Biochemist: The target is a NifU family protein from Erysipelotrichaceae: MNEKKVEKVLDKIRPYIQRDGGDVTLDHLQDDIAYVRFHGACVGCMSLDATFYGGIRDLLLEELPQLRDVRIISDNMY

The starting nanobody, numbered sequentially along its chain, is: QVQLQESGGGLVQAGGSLRLSCAASGNIVKDNAVGWYRQAPGKEREFVASIFGFGGRNYADSVKGRFTISRDNAKNTVYLQMNSLKPEDTAVYYCAVARRILGFSARSADYWGQGTQVTVSS

Structure prediction before any mutation:
């Protein structure tokens, strides 16, 4: 599993997050676990609903079946 | 001005299947968050499933493996395929749409349908 494949899937998601005032990046890969970071001072960035995180995780795991897991890291500037 | 119409509810025996549809007026399925919620008598409305504009899906633990959410963007319609139905699934099922996908929840939904009754008999 390489980071370019993960970034390609994230490109499908990123415009929706940017529309709402945030951003998403791949922080790193380790042991086939993708660590995904959310950025922005958007309302609710630190309080994102678990269903939204589950949606991100679902898409990544479906498109990249070699991934073992997806873990979400929030970047809060407050 | 956006209207949501649920359909496909009814009476079914335990173990059976139903497919719910949520037809939206206008082009709001592709780019937004769409979810199914349900409310049984005397209970609070609870999350069932959601599909986001980017294609990701999520399910409540109680329905995972039995229910499948899907969409047809050309028809502005979202579906809930419900298999292996149990009496505990008896509820009014509501479709909801939110234009903002960050923080989608029952509190943040912009539009709700009228609901469709699902009754699962033992």
């Amino acid at each position: 599993m390489n980071e370019k494949k993960v970034e390609k899937v994230l490109d499908k998601i990123r415009p929706y997050i940017q529309r709402d005032g945030g951003d998403v990046t791949l922080d790193h890969l380790q042991d086939d676990i993708a660590y995904v970071r959310f950025h922005g001072a958007c309302v609710g960035c630190m309080s994102l609903d678990a269903t939204f995180y589950g949606g991100i995780r679902d898409l990544l795991l479906e498109e990249l079946p070699q991934l073992r897991d997806v873990r979400i890291i929030s970047d809060n500037m407050y | 001005q956006v209207q949501l119409q649920e359909s496909g509810g009814g009476l079914v025996q335990a173990g059976g299947s139903l497919r719910l549809s949520c037809a939206a007026s206008g082009n709001i399925v592709k780019d937004n968050a769409v979810g199914w919620y349900r409310q049984a008598p005397g209970k609070e409305r609870e999350f069932v499933a959601s599909i986001f504009g980017f294609g990701g899906r999520n399910y409540a633990d109680s329905v995972k493996g039995r229910f499948t959410i899907s969409r047809d963007n050309a028809k502005n319609t979202v579906y809930l395929q419900m298999n292996s139905l149990k009496p505990e699934d008896t509820a009014v099922y509501y479709c909801a749409v939110a234009r903002r996908i960050l923080g989608f929840s029952a509190r943040s939904a912009d539009y709700w349908g009228q609901g469709t009754q699902v009754t699962v008999s033992s």

Structural biologist: All structures and effects here come from comparing computer-predicted complexes, not from measurement.

Biochemist: The first step is I101V/L102V, in CDR3. What happens?

Structural biologist: It is predicted to be neutral, and the starting nanobody remains the working design. Both valines keep the backbone hydrogen bonds to target Asp20, which need no particular side chain. Val101 still meets target Tyr16 but no longer reaches target Phe52. Elsewhere, binder Asn32 gains a hydrogen bond to target Arg19, and binder Asn58 leaves target Gly54.

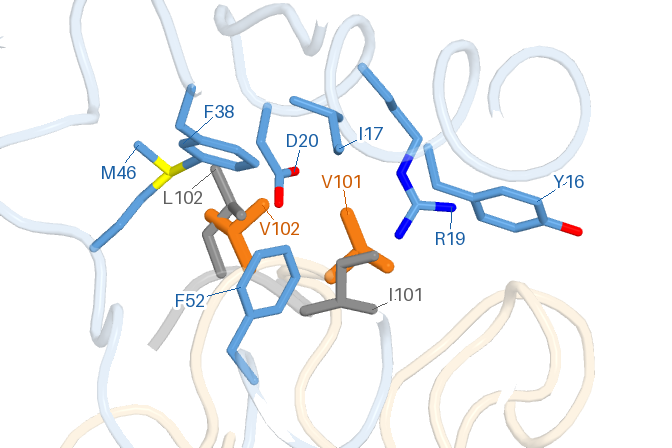
I101V/L102V near target Tyr16, Asp20 and Phe52, with old side chains gray, new ones orange and target residues blue. Only one of the repeated predictions is pictured each time, with dashes for its possible hydrogen bonds; the text follows the consensus of the predictions, so the two can differ.

Biochemist: What about R57T in CDR2, with I101H?

Structural biologist: That is predicted to be severely damaging, with no reliable pose. Threonine cannot reproduce Arg57's salt bridges to target Asp58 and Glu62, and histidine is more polar than the isoleucine lying against target Tyr16 and Phe52. Either could be responsible.

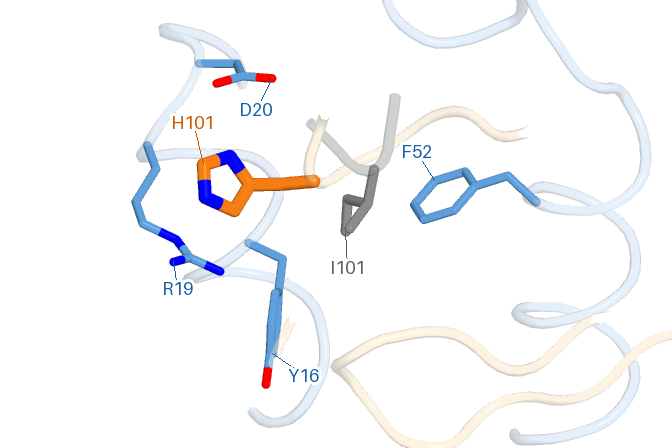
I101H with target Tyr16, Arg19, Asp20 and Phe52.

Biochemist: And F52A/I101F?

Structural biologist: It comes out behind in the prediction, and its placement is uncertain. The binder's Phe52, in CDR2, rests on target Thr51, Phe52 and Gly55. Alanine may leave a hollow there, though the accompanying swap prevents a firm attribution.

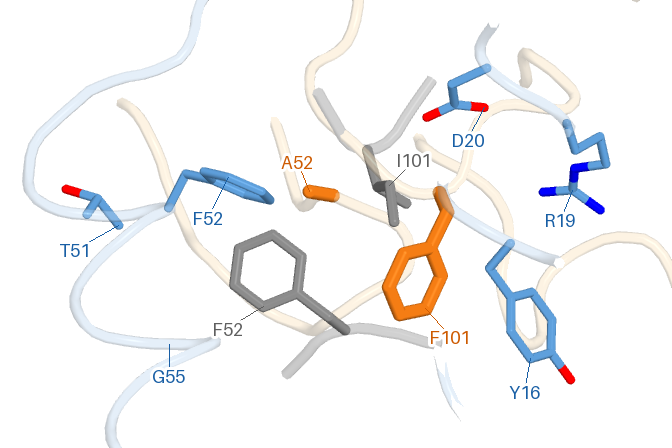
F52A/I101F with target Tyr16, Asp20, Thr51 and Phe52.

Biochemist: How does F54L/G56N, both in CDR2, fare?

Structural biologist: It is predicted to destabilize the complex greatly, leaving no dependable pose. Binder Phe54 nestles among target Ile13, Tyr16, Phe52, Gly55 and Ile56, a helical patch that leucine may fill less well. Binder Gly56 only grazes the target, but asparagine could crowd the loop.

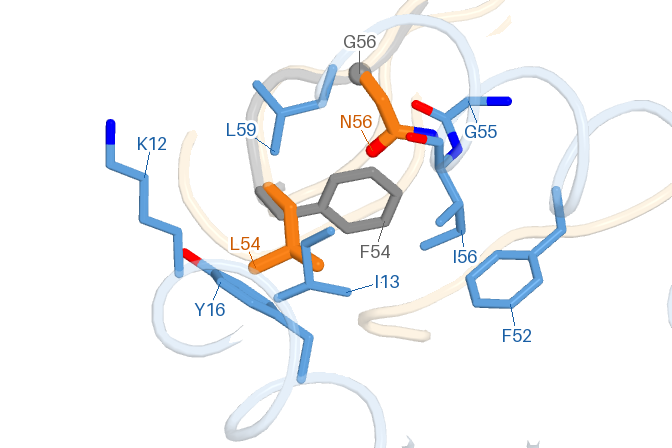
F54L/G56N laid onto the earlier design's pose, near target Ile13, Tyr16, Phe52 and Leu59.

Biochemist: What does S50T do in CDR2?

Structural biologist: It is predicted to be beneficial and joins the working design. Ser50 only brushes target Thr51, and the threonine makes no consistent contact, so the effect is probably indirect. A backbone hydrogen bond does appear between binder Lys30 and target Tyr16.

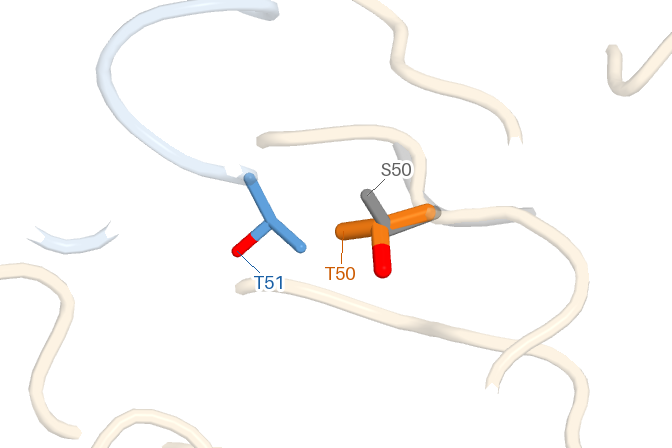
S50T beside target Thr51.

Biochemist: Then G55A, in the same loop?

Structural biologist: It is predicted to diminish binding. Glycine and alanine both just skim target Asp58, so the contacts don't explain it. The turn may need a backbone shape that glycine adopts more easily.

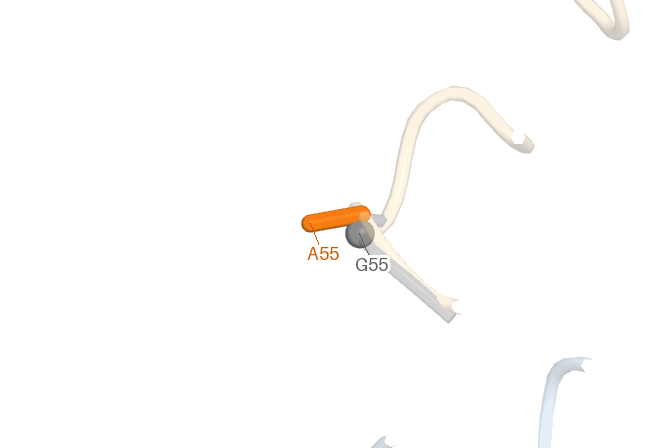
Close-up of G55A, with no target residue near enough to be drawn.

Biochemist: How about F52R/L102Y?

Structural biologist: The pair is predicted to be deleterious. Arg52 forms a salt bridge to target Asp49 and a hydrogen bond to target Thr51, but gives up target Gly55. Tyr102 extends to target Cys42, Cys45 and Met46, and binder Gly103 and Phe104 gain backbone bonds to Asp49. Binder Lys30's bond disappears, however, and the new polar contacts may not repay the lost aromatic packing.

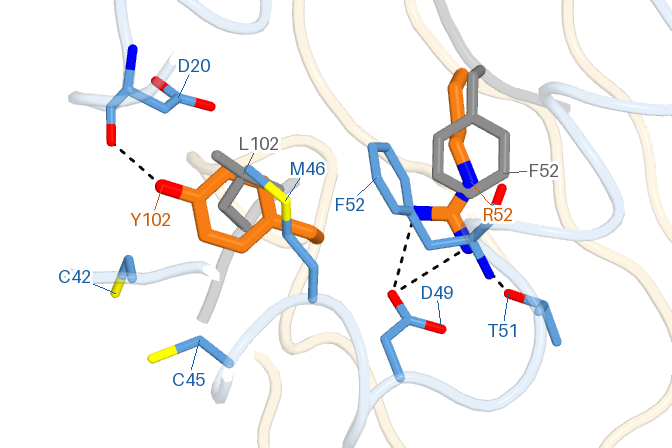
F52R/L102Y with target Asp20, Cys45, Asp49, Thr51 and Phe52.

Biochemist: And F54Y/N58L in CDR2?

Structural biologist: It comes out far behind, with no trustworthy predicted pose. Tyrosine would bring a hydroxyl into Phe54's largely nonpolar site, while leucine removes Asn58's polar amide beside target Thr51 and Gly54. Their effects can't be separated.

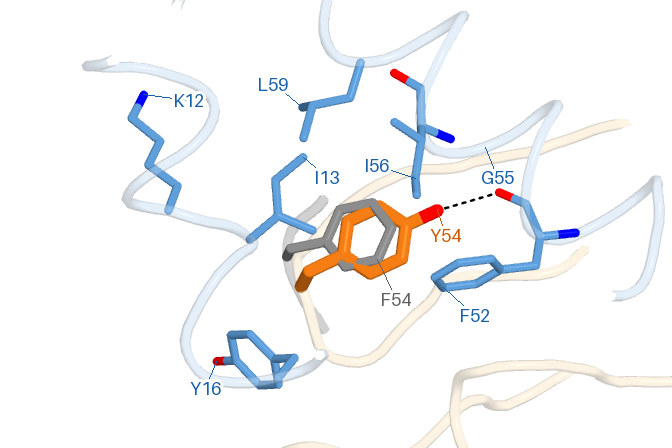
F54Y with target Ile13, Tyr16, Phe52, Ile56 and Leu59.

Biochemist: What about R57Y alone?

Structural biologist: It is predicted to diminish binding sharply, and no convincing pose emerges. Tyrosine has no positive charge to offer target Asp58 and Glu62, which suggests that arginine's salt bridges help anchor CDR2.

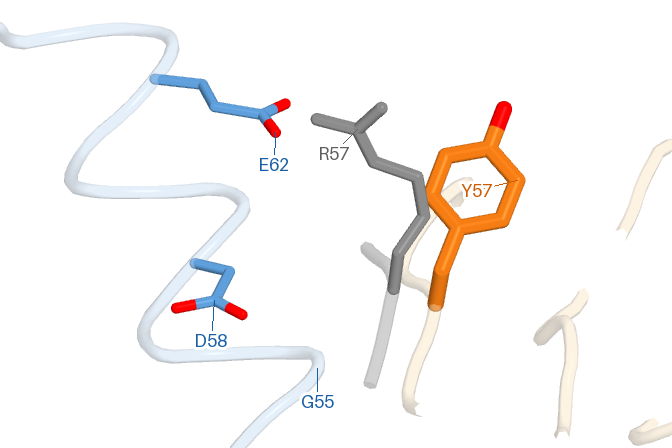
R57Y with target Gly55, Asp58 and Glu62.

Biochemist: What comes of N58T/I101F?

Structural biologist: It is predicted to stabilize the complex, and both swaps enter the working design. Thr58 still lies against target Thr51 and Gly54. Phe101 keeps isoleucine's contacts with target Tyr16, Phe52 and Asp20, now setting a ring beside aromatic neighbors. Binder Leu102 leaves target Phe52, while binder Phe104 settles onto target Asp49, Thr51 and Phe52. That rearrangement may explain the gain, though neither swap can be credited alone.

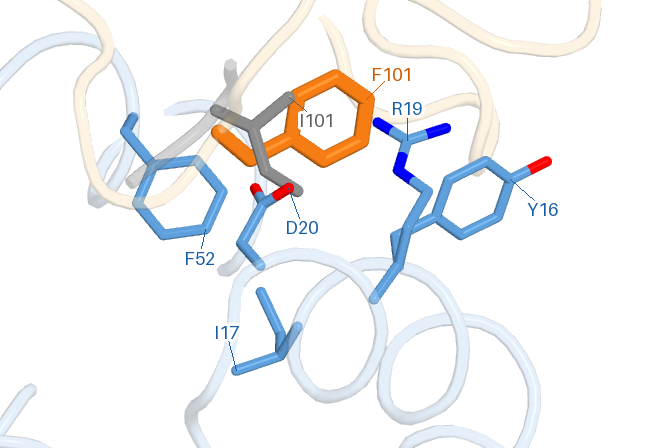
I101F with target Tyr16, Ile17, Asp20 and Phe52.

Biochemist: Now D31F in CDR1, with G103K in CDR3?

Structural biologist: It comes out behind in the prediction. Phe31 keeps aspartate's backbone bond to target Arg19, and neither glycine nor lysine at 103 touches the target consistently. But binder Phe104 loses target Asp49 and Phe52, and binder Ala106 loses a backbone bond to Asp49, hinting at a disturbed CDR3.

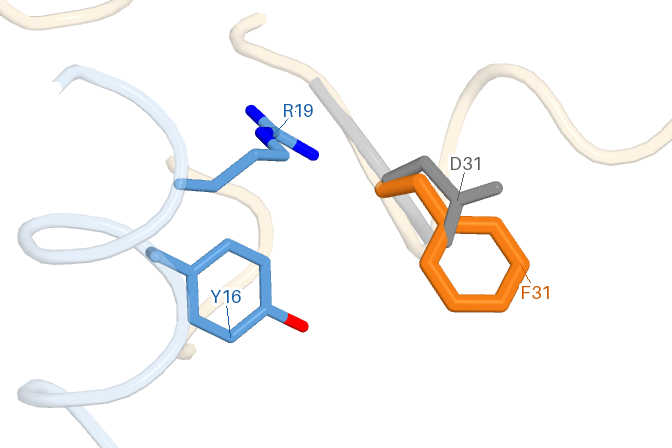
D31F with target Tyr16 and Arg19.

Biochemist: How does T58Y/L102F do?

Structural biologist: It is predicted to be highly deleterious. Tyr58 touches the same residues as threonine, while Phe102 trades target Ile17 for Leu48. Binder Arg100 comes off target Asp20, and binder Phe104 off target Asp49 and Thr51. The added bulk may displace CDR3.

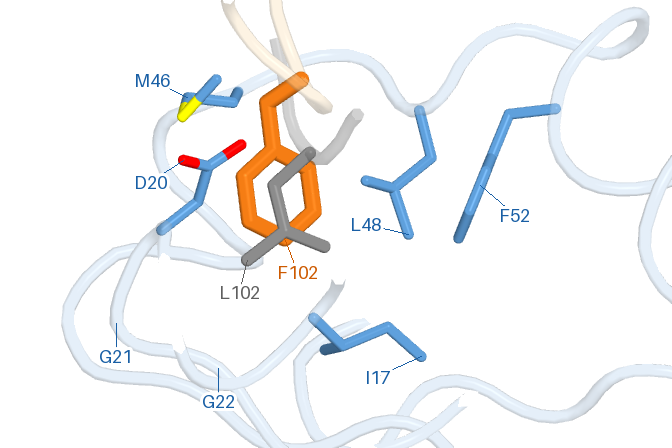
L102F with target Ile17, Asp20, Leu48 and Phe52.

Biochemist: And R57K with S105T in CDR3?

Structural biologist: That is predicted to be damaging. Lys57 retains the backbone bond to target Asp58 but loses the salt bridges to Asp58 and Glu62, perhaps lacking arginine's reach and forked tip. Thr105, like serine, only grazes target Asp49, while binder Phe104 slips off target Asp49 and Thr51.

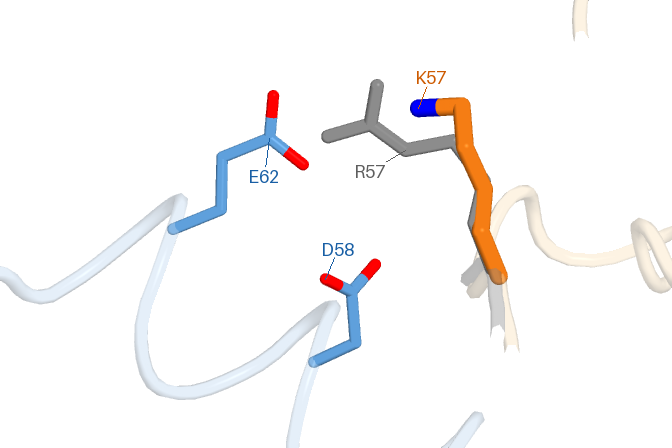
R57K with target Asp58 and Glu62.

Biochemist: What about R99L/L102F, both in CDR3?

Structural biologist: It is predicted to destabilize the complex. Leu99 preserves the backbone bond to target Arg19. Phe102 leaves target Ile17 for Cys42, Cys45, Met46 and Leu48, and loses its backbone bond to target Asp20. Binder Phe104 also comes away from target Asp49, Thr51 and Phe52, so the new packing seems a poor exchange.

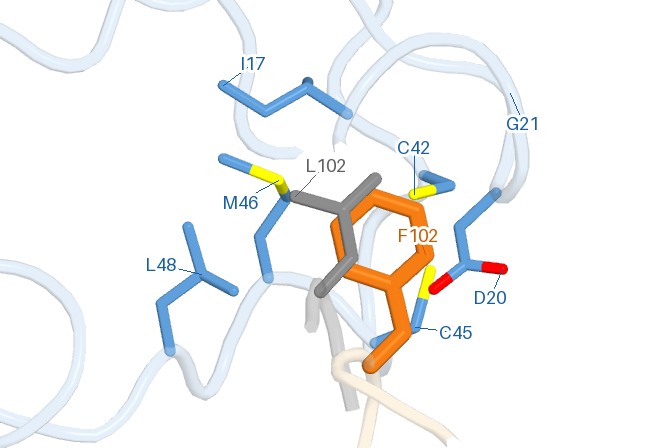
L102F with target Asp20, Cys42, Cys45, Met46 and Leu48.

Biochemist: And S105T by itself?

Structural biologist: It comes out behind in the prediction. The residue's faint contact shifts from target Asp49 to Ser47, and binder Phe104 loses target Asp49 and Phe52. The branched side chain may nudge its neighbor out of place. This also means R57K cannot take sole blame for the earlier pair.

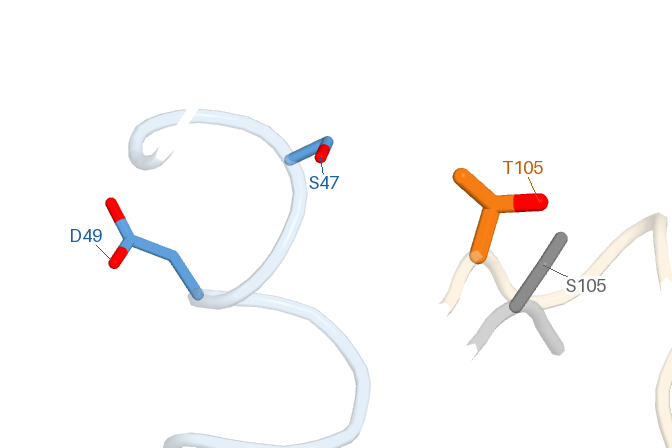
S105T with target Ser47 and Asp49.

Biochemist: What does F101G/L102P do?

Structural biologist: It is predicted to diminish binding. Gly101 abandons target Tyr16 and Phe52, and Pro102, which has no backbone NH to donate, moves to target Leu48 and Phe52. Both lose their bonds to target Asp20, and binder Arg99 and Arg100 lose target Arg19 and Asp20, respectively. Binder Phe104 gains a backbone bond to target Thr51 but leaves Asp49, which apparently falls short of compensating.

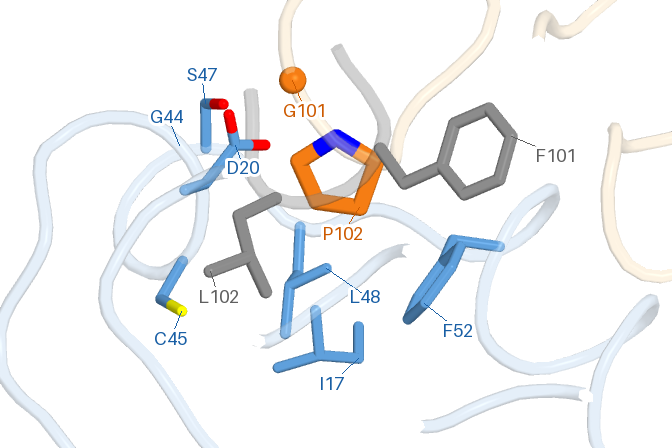
F101G/L102P with target Ile17, Asp20, Leu48 and Phe52.

Biochemist: Which design is best overall?

Structural biologist: The one carrying S50T/N58T/I101F. It comes out far ahead of the start in the prediction, with moderate confidence in its interface. Its sequence is: QVQLQESGGGLVQAGGSLRLSCAASGNIVKDNAVGWYRQAPGKEREFVATIFGFGGRTYADSVKGRFTISRDNAKNTVYLQMNSLKPEDTAVYYCAVARRFLGFSARSADYWGQGTQVTVSS

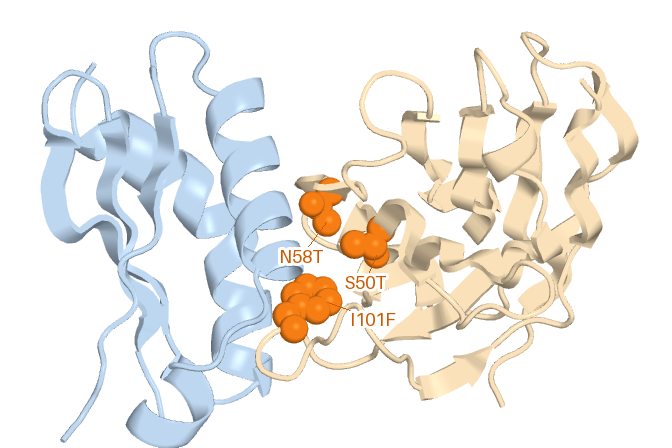
The whole final complex, with the target pale blue, the binder pale orange and the side chains that differ from the start as orange spheres.

Biochemist: So what does this target want from a binder?

Structural biologist: The predictions favor aromatic side chains over the target's helical patch around Tyr16, Thr51 and Phe52, supplied by phenylalanines at binder positions 52, 54, 101 and 104. They favor arginine at 57, facing target Asp58 and Glu62. Binder Lys30, Asp31, Gly53, Arg99, Phe101 and Leu102 add backbone hydrogen bonds to target Tyr16, Arg19 and Asp20.

Around that core, the predictions favor binder residues that seem to preserve loop shape: threonine at 50 and 58, glycine at 55, leucine at 102 and serine at 105. They argue against replacing Arg57 or the CDR2 phenylalanines, putting rings at 102, or dislodging Phe104, although much of that evidence comes from paired swaps.